Our starting design is a 93-residue minibinder, and its target is an N-acetylmuramoyl-L-alanine amidase from Negativicutes, or possibly one domain of it.

Here is the target: MNIFLNPGHSPNGNPDPGACNLSLNLRECDIALSIGNKIRNLLLQNNYDVRLLQSNNLCGESPSQPNITYAANSWPADIFVSIHCNSFNSKARGSETLIYPDSTKGLYLANNIQSNLITAIQSVDTTFPNRGVKPRSDLAVLRYTNMPAVLIELGFIDQKNDAAILTNFQDTLAQAINSGINKYKV

And here is the starting binder: GPKSEVPFPLNPVADVIKEELGITKEELKEKKTAIFEEEGLQLKVTLGPPFFGKPNNNPVIIKILNEYDDLTPKQKEILEKALNKLDKEYKKQ

In silico complex, binder last:
Amino acid sequence: MNIFLNPGHSPNGNPDPGACNLSLNLRECDIALSIGNKIRNLLLQNNYDVRLLQSNNLCGESPSQPNITYAANSWPADIFVSIHCNSFNSKARGSETLIYPDSTKGLYLANNIQSNLITAIQSVDTTFPNRGVKPRSDLAVLRYTNMPAVLIELGFIDQKNDAAILTNFQDTLAQAINSGINKYKV
Amino acid sequence: GPKSEVPFPLNPVADVIKEELGITKEELKEKKTAIFEEEGLQLKVTLGPPFFGKPNNNPVIIKILNEYDDLTPKQKEILEKALNKLDKEYKKQ
């Protein structure tokens, strides 16, 4: 099975670091890449074929960088997993997994990942919210990929407790996502 | 979170952008950005740089300025109508 991992935003934050936590000196692009690499290593140990690409070029809009959706579609990937952190008002918390509307296989993949994430995170923080699986039609990497695709919002980088989870429990997060992907195959 | 943005190549879709969003190709080339607003839905339309060696072959990026989860059903209808027509026109190419 060909698995395509997309850590969100731009390599080294250029031009887009994603959401930031300035007081903790955190950037979404760095957290997404770190966790993405941990997921890749776990999936490789499970004998999957894995490609990982972080780029500011989602579908041709920044042609000086590699095109994410083209790379996934032309390989082709069997599943596509984008990795992000959320940001809102410094108080919102929790994980959600986003799918393109009416994607039946995307919903199955997202449910497996979301439930494993919530179980794992709640073992270290019982109050961590399950924000569920939600449809989004306005996200290019979901709209323009030709295989089951999900986008994971791991937690809120601007919220103190979620930020601590995103930095101190990256192996836990990667293991949960790996487990959710394994259940999709089975 | 991800950018709430949908890019298109300008040349194939310029007529649909004019018809659905009221923004001309000439306006985008001059000002680089324009705002569409209808029923409280706010879209920022941005002209990206041209592809190397191909003048007049620019991406146009449609960004939703509203929080997606706060959109009303009417606002989602307007957004999806515009995006679906742009997709159809682009796929004809």

The binder rests its N-terminal loop against the target, with Gly1 at target His9, Glu28 and Cys85, and Pro2 close by. Its third helix lies against target Ser137, Arg143 and Tyr144. Binder Ser4, Val6, Ile64 and Tyr68 gather around target Asp138, while binder Pro7 and Phe51 meet the target loop from Cys59 to Pro63.

Every structure and every effect on binding here is computed by a model, and none is measured. Each variant is made from the best design so far, and substitutions are always in the binder.

## Glutamate at position 2

Under p.Pro2Glu, the predicted affinity moves sharply downward. The proline sits against target His84, Leu139 and Leu151, and with glutamate the model cannot place the binder reliably. A plausible reading is that a charge is poorly suited to those leucines, and that the loop misses proline's rigidity. We keep the starting design.

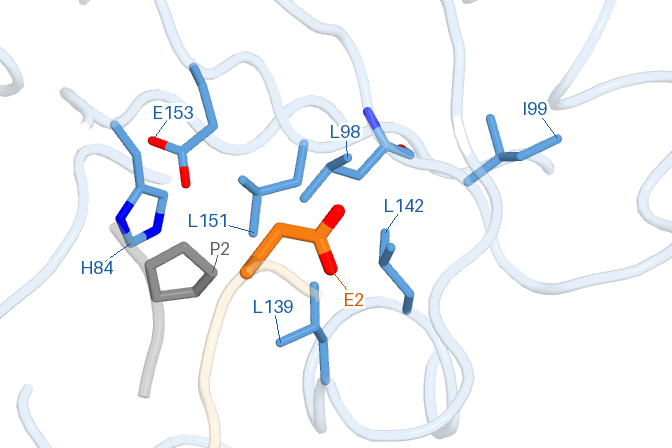
Here p.Pro2Glu is laid onto the earlier design's pose, with the old side chain gray, the new one orange, and target residues including His84, Leu139 and Leu151 blue. The close-ups each come from a single predicted structure, whose polar contacts are dashed; the discussion ignores those that don't recur across predictions.

## Positions 1 and 2

After p.Gly1Met and p.Pro2Ile, the binder is predicted to hold on far more loosely than the best design so far. Gly1 hydrogen-bonds through its backbone to target His9, Glu28 and Cys85, and Pro2 packs next door. The variant has no dependable pose. Bulkier residues may crowd this tip, but we cannot separate their effects.

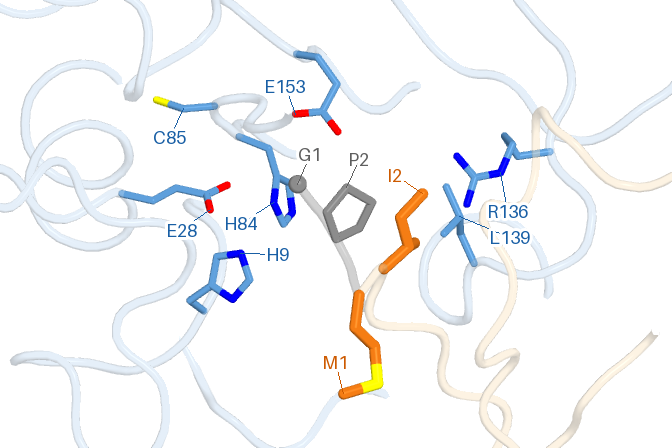
We see p.Gly1Met and p.Pro2Ile on the earlier pose, with target His9, Glu28, His84 and Cys85.

## Phenylalanine at position 87

The p.Asp87Phe variant's computed affinity sinks below that of the best design so far. Asp87, on the binder's third helix, forms a salt bridge with target Arg143 and a hydrogen bond with target Tyr144. Where the phenyl ring would sit is uncertain, but it can supply neither bond, which probably explains the loss.

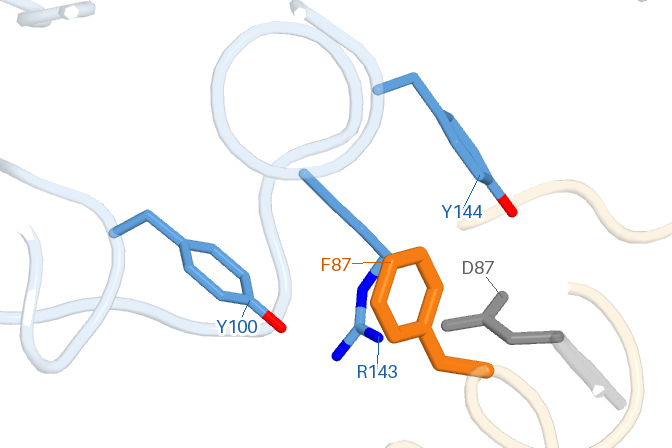
This is p.Asp87Phe with target Tyr100, Arg143 and Tyr144.

## Isoleucine at position 83

In the p.Leu83Ile variant, the modelled bond with the target is weaker than in the best design so far. Leu83 leans on target Arg143 from the same helix, and the new contacts are unresolved. Isoleucine is the same size but branches closer to the backbone, so shape or helix stability may matter here.

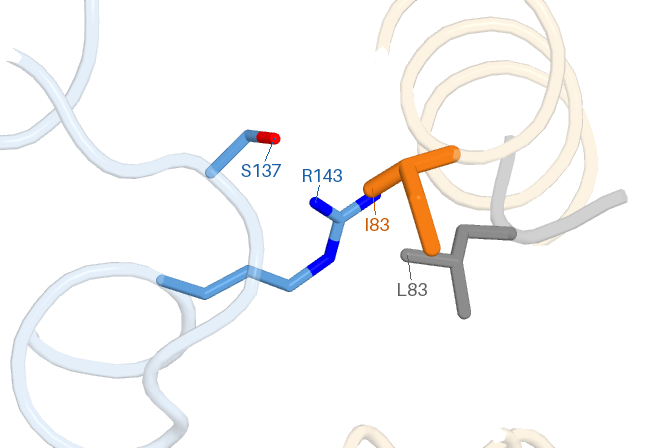
Target Ser137 and Arg143 appear beside p.Leu83Ile.

## Leucine at position 7

With p.Pro7Leu on the binder, predicted binding is about flat against the best design so far. Pro7, in the first strand, touches target Cys59 and Glu61. Leucine keeps both and adds target Gly60. Meanwhile, binder Glu5 gains a backbone hydrogen bond with target Asp138 but comes close to the like charge of target Glu61. These effects may cancel, and the proline stays.

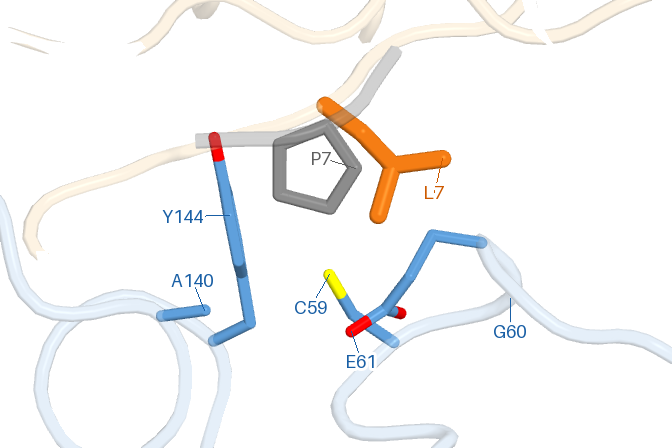
Here is p.Pro7Leu with target Cys59, Gly60 and Glu61.

## Positions 64 and 68

Together, p.Ile64His and p.Tyr68Asp are expected to impair binding severely. Ile64, in the fourth strand, rests on target Asp138. Tyr68, in a loop, lies against target Arg136 and Asp138 and hydrogen-bonds to Ser137 between them. No trustworthy arrangement emerges for the variant. Lost packing could contribute, as could repulsion between the new aspartate and target Asp138.

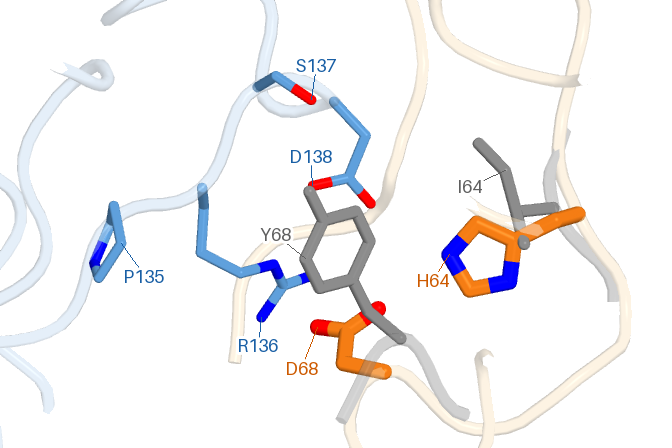
The earlier pose carries p.Ile64His and p.Tyr68Asp, with target Pro135 through Asp138 drawn.

## Positions 2 and 80

Under p.Pro2Asn and p.Glu80Thr, the computed affinity falls steeply. Asparagine brings a polar group to where proline meets the target's leucines. Threonine, short and neutral, cannot reproduce Glu80's salt bridge from the third helix to target Arg143, and may miss its hydrogen bond to target Ser137. The binder's placement is uncertain, and either substitution could be responsible.

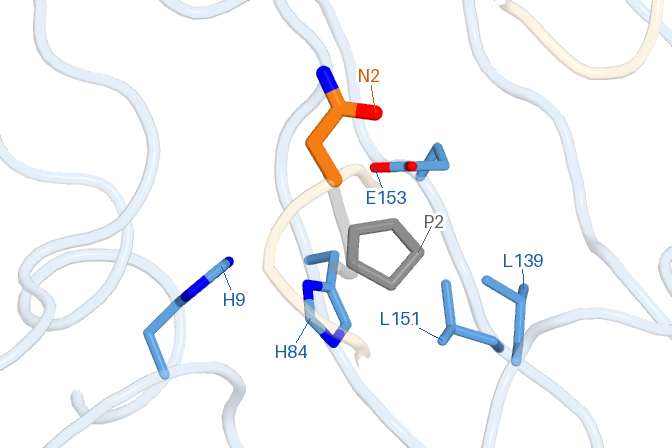
This view lays p.Pro2Asn onto the earlier pose, among target His84, Leu139 and Leu151.

## Isoleucine at position 87

After p.Asp87Ile, the modelled grip on the target is much looser than that of the best design so far. The model offers no firm pose, but isoleucine, like phenylalanine, lacks the carboxylate that engages target Arg143 and Tyr144. Hydrophobic residues of quite different shapes both lose ground, suggesting that those polar bonds matter.

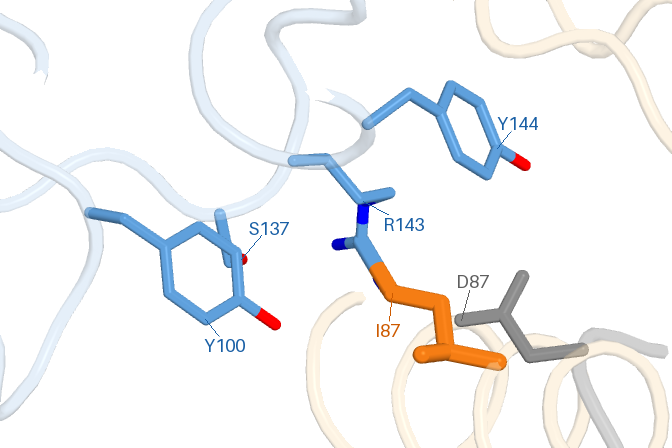
We see p.Asp87Ile with target Ser137, Arg143 and Tyr144.

## Lysine at position 68

The p.Tyr68Lys variant's predicted affinity drops far below that of the best design so far. You might expect lysine to pair with target Asp138, but no convincing complex forms in the model. Tyrosine's broad ring and its hydrogen bond to target Ser137 seem to provide something a flexible, charged chain cannot.

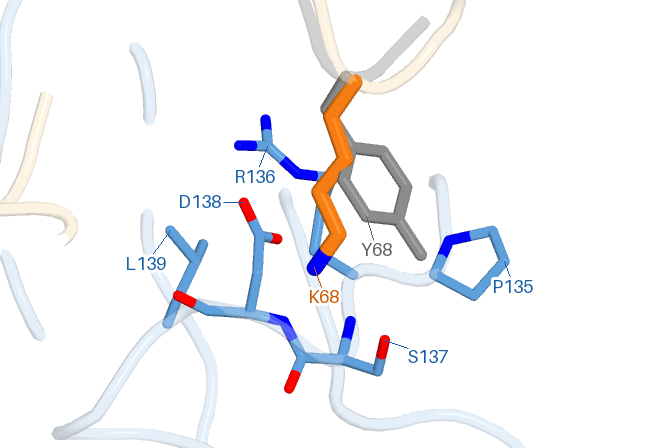
Here p.Tyr68Lys is overlaid on the earlier pose, beside target Arg136, Ser137 and Asp138.

## Positions 3 and 83

In the variant with p.Lys3Arg and p.Leu83Gly, the computed bond is far weaker than in the best design so far. Lys3, in the N-terminal loop, forms a salt bridge with target Asp16, which arginine could in principle preserve. Glycine removes the side chain resting on target Arg143 and tends to destabilize helices. That makes glycine a suspect, though we have neither a reliable pose nor a separate test.

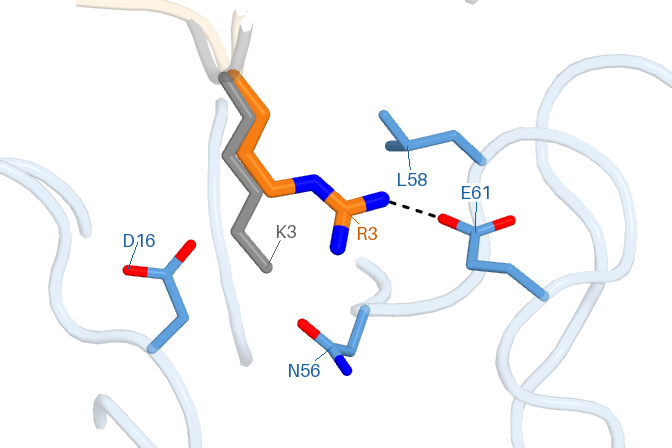
Target Asp16, Leu58 and Glu61 are shown with p.Lys3Arg.

## Isoleucine at position 2

With p.Pro2Ile alone, predicted binding is far down against the best design so far. The fit against target His84, Leu139 and Leu151 gives way to an undetermined pose. Since a hydrophobic replacement fares badly, as the charged one does, proline's compact ring or its constrained backbone is probably what counts.

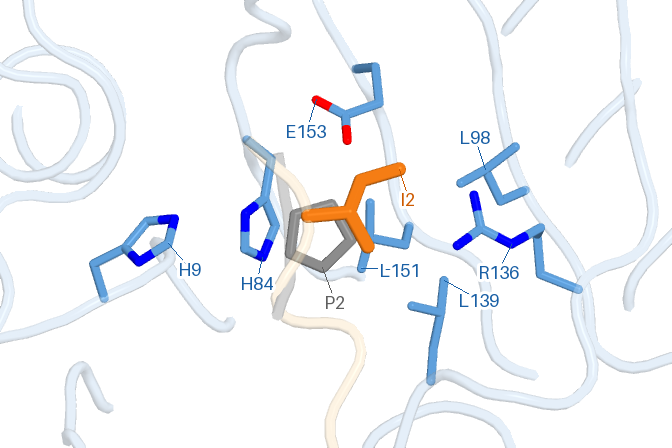
This is p.Pro2Ile among target His84, Leu139 and Leu151.

## Positions 2 and 4

The pair p.Pro2Val and p.Ser4Ala is predicted to impair binding. Valine replaces the ring beside the target's leucines, and alanine removes the hydroxyl of Ser4, a loop residue that hydrogen-bonds to target Asp138. The new contacts cannot be read with confidence. The loss is milder than with isoleucine at position 2, perhaps because valine is smaller, though the second substitution clouds that comparison.

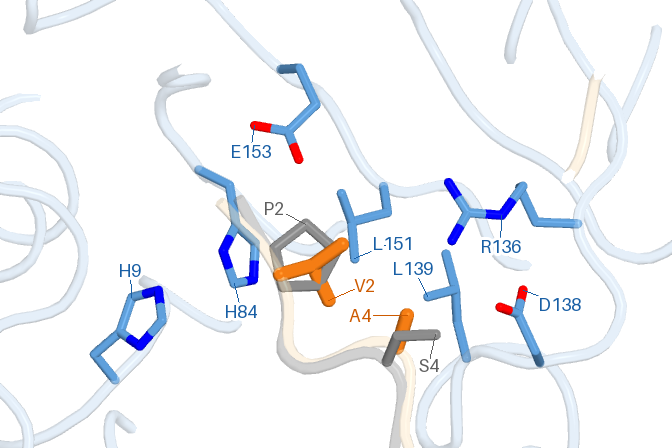
We see p.Pro2Val and p.Ser4Ala with target His84, Asp138 and Leu139.

## Positions 1 and 83

Under p.Gly1Tyr and p.Leu83Glu, the modelled affinity moves a long way downward. Tyrosine may be too bulky for the spot where Gly1 bonds to target His9, Glu28 and Cys85. Glutamate might attract target Arg143, but gives up leucine's hydrophobic contact with it. The pose is unsettled, and we cannot apportion the loss.

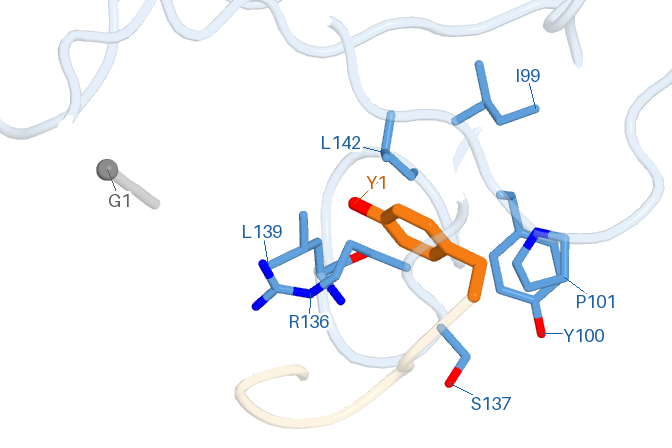
Here p.Gly1Tyr is placed on the earlier pose, with target Tyr100, Pro101 and Arg136.

## Positions 1 and 6

After p.Gly1Ile and p.Val6Ile, the binder is expected to hold on far more loosely than the best design so far. Val6, in the first strand, nestles against target Asp138 and Tyr144, and isoleucine enlarges it modestly. At position 1, a branched side chain may obstruct the backbone hydrogen bonds, though there is no credible pose to check. We are still on the starting design.

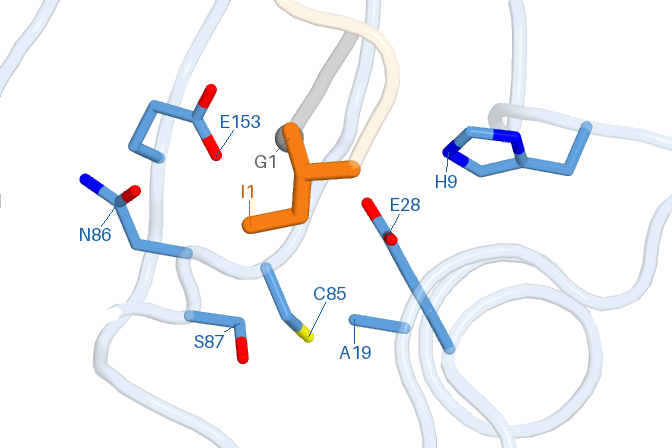
Target His9, Glu28 and Cys85 appear around p.Gly1Ile.

## Positions 3 and 6

With p.Lys3Gln and p.Val6Ile, the variant's predicted affinity rises far above that of the best design so far. Position 3 gives up its salt bridge with target Asp16. The glutamine instead hydrogen-bonds to the backbone of target His9 and lies against target His9, Leu58 and His84. Ile6 keeps valine's partners, target Asp138 and Tyr144.

The surroundings adjust too. Binder Gly1 gains a backbone hydrogen bond to target His84, binder Phe51 reaches target Glu61, and binder Tyr68 settles against target Ser137. Binder Pro2 eases off target His84, and binder Ser4 loses its bond to target Asp138.

A neutral amide may tuck in beside the histidines more readily than lysine, and isoleucine may fill its space better. Neither is tested alone, and we carry both forward. Seeing Ile6 here also points suspicion at p.Gly1Ile in the previous variant.

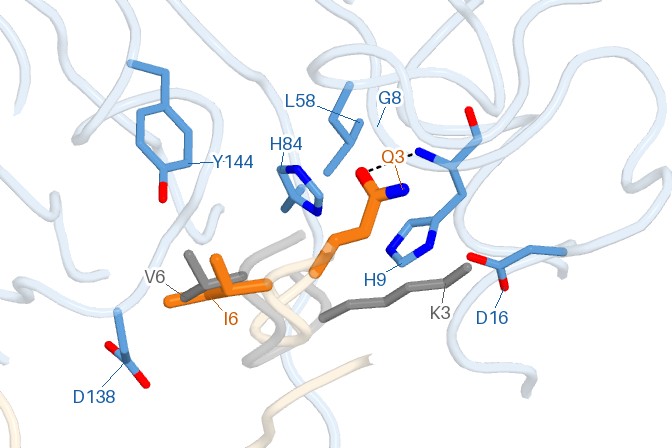
Here are p.Lys3Gln and p.Val6Ile with target His9, Asp16, Leu58, His84, Asp138 and Tyr144.

## Positions 6 and 83

In the variant with p.Ile6Val and p.Leu83Ala, the predicted bond is much weaker than in the best design so far. Both substitutions trim hydrophobic side chains, one facing target Asp138 and Tyr144, the other target Arg143. The model no longer docks the binder convincingly. Lost packing is a likely cause, but this does not isolate the value of Ile6. We retain Ile6 and Leu83.

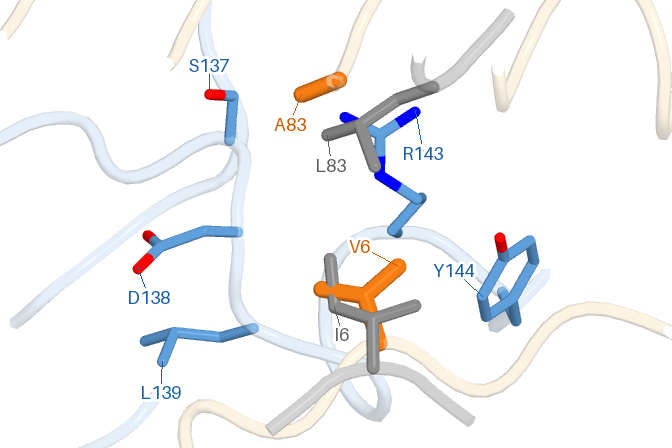
This view shows p.Ile6Val and p.Leu83Ala with target Asp138, Arg143 and Tyr144.

## Asparagine at position 51

With p.Phe51Asn on the binder, computed binding is up against the best design so far. The loop residue Phe51 touches target Glu61 and Pro63, whereas asparagine makes no lasting contact, so its own contacts do not explain the gain. Elsewhere, binder Phe52 now meets target Glu61, and binder Tyr90 meets target Cys59. Removing one ring may let others settle in. We carry this substitution forward.

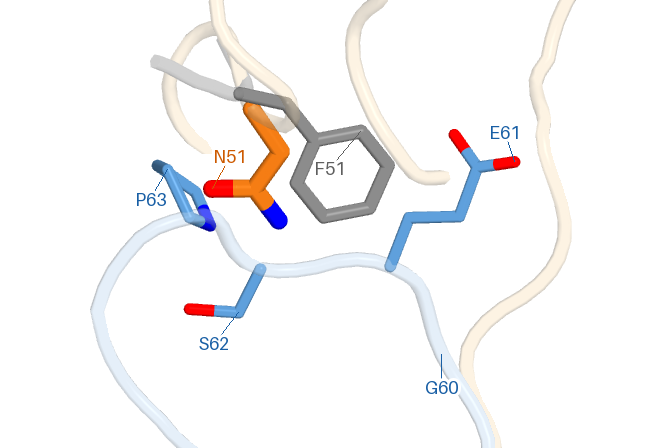
Target Gly60 through Pro63 are drawn with p.Phe51Asn.

## Positions 2 and 87

Together, p.Pro2Val and p.Asp87Glu are predicted to impair binding greatly. By now Pro2 only grazes target His84, Arg136, Leu139 and Glu153. Valine rests on target Leu139 and bonds through its backbone to target Glu153. Glu87 keeps aspartate's contacts with target Arg143 and Tyr144, while binder Tyr90 loses its packing against target Cys59. These contacts hardly explain so large a drop, though altered loop geometry or strain from the longer acid might. We keep neither substitution.

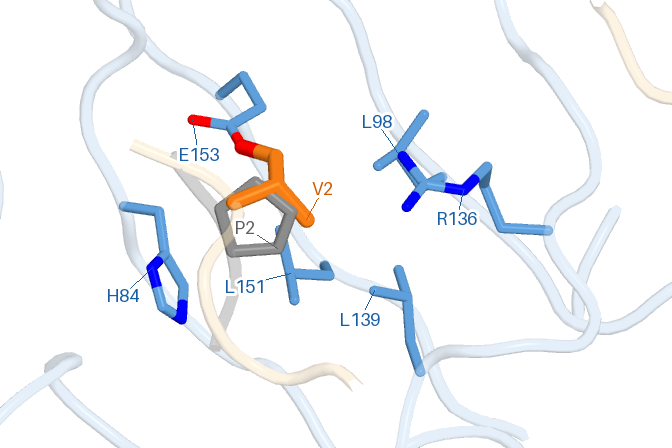
We see p.Pro2Val with target His84, Arg136, Leu139 and Glu153.

## What this target asks of a binder

The best design overall carries p.Lys3Gln, p.Val6Ile and p.Phe51Asn. It is predicted to bind far better than the start, with a confidently modelled interface.

Here is its sequence: GPQSEIPFPLNPVADVIKEELGITKEELKEKKTAIFEEEGLQLKVTLGPPNFGKPNNNPVIIKILNEYDDLTPKQKEILEKALNKLDKEYKKQ

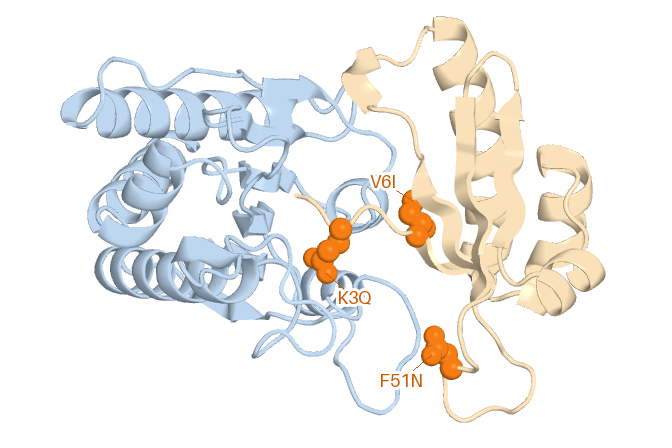
The whole final complex shows the target in pale blue and the binder in pale orange, with side chains that differ from the start as orange spheres.

The predictions favor a compact N-terminal tip. Binder Gly1 offers its backbone to target His9, Glu28, His84 and Cys85, and Pro2 seems to matter more for shape than for contact. They favor neutral Gln3 against target His9 together with hydrophobic Ile6 against target Asp138 and Tyr144.

Along the third helix, they favor surrounding target Arg143 with acidic Glu80 and Asp87, hydrogen-bonding Asn84 and hydrophobic Leu83, although only positions 83 and 87 are tested singly. Binder Ile64 stays on target Asp138, and the aromatic Tyr68 ends up against target Pro135. At the target's Cys59 and Glu61, binder Pro7, Phe52 and Tyr90 do the packing, with leucine tolerated at position 7 and the smaller, polar asparagine preferred to phenylalanine at 51.

As for what to avoid, the predictions argue against bulk at position 1, though that is only seen in paired substitutions. They also argue against replacing Pro2, reshaping or shrinking Leu83, putting a charge at 68, and putting a hydrophobic residue at 87.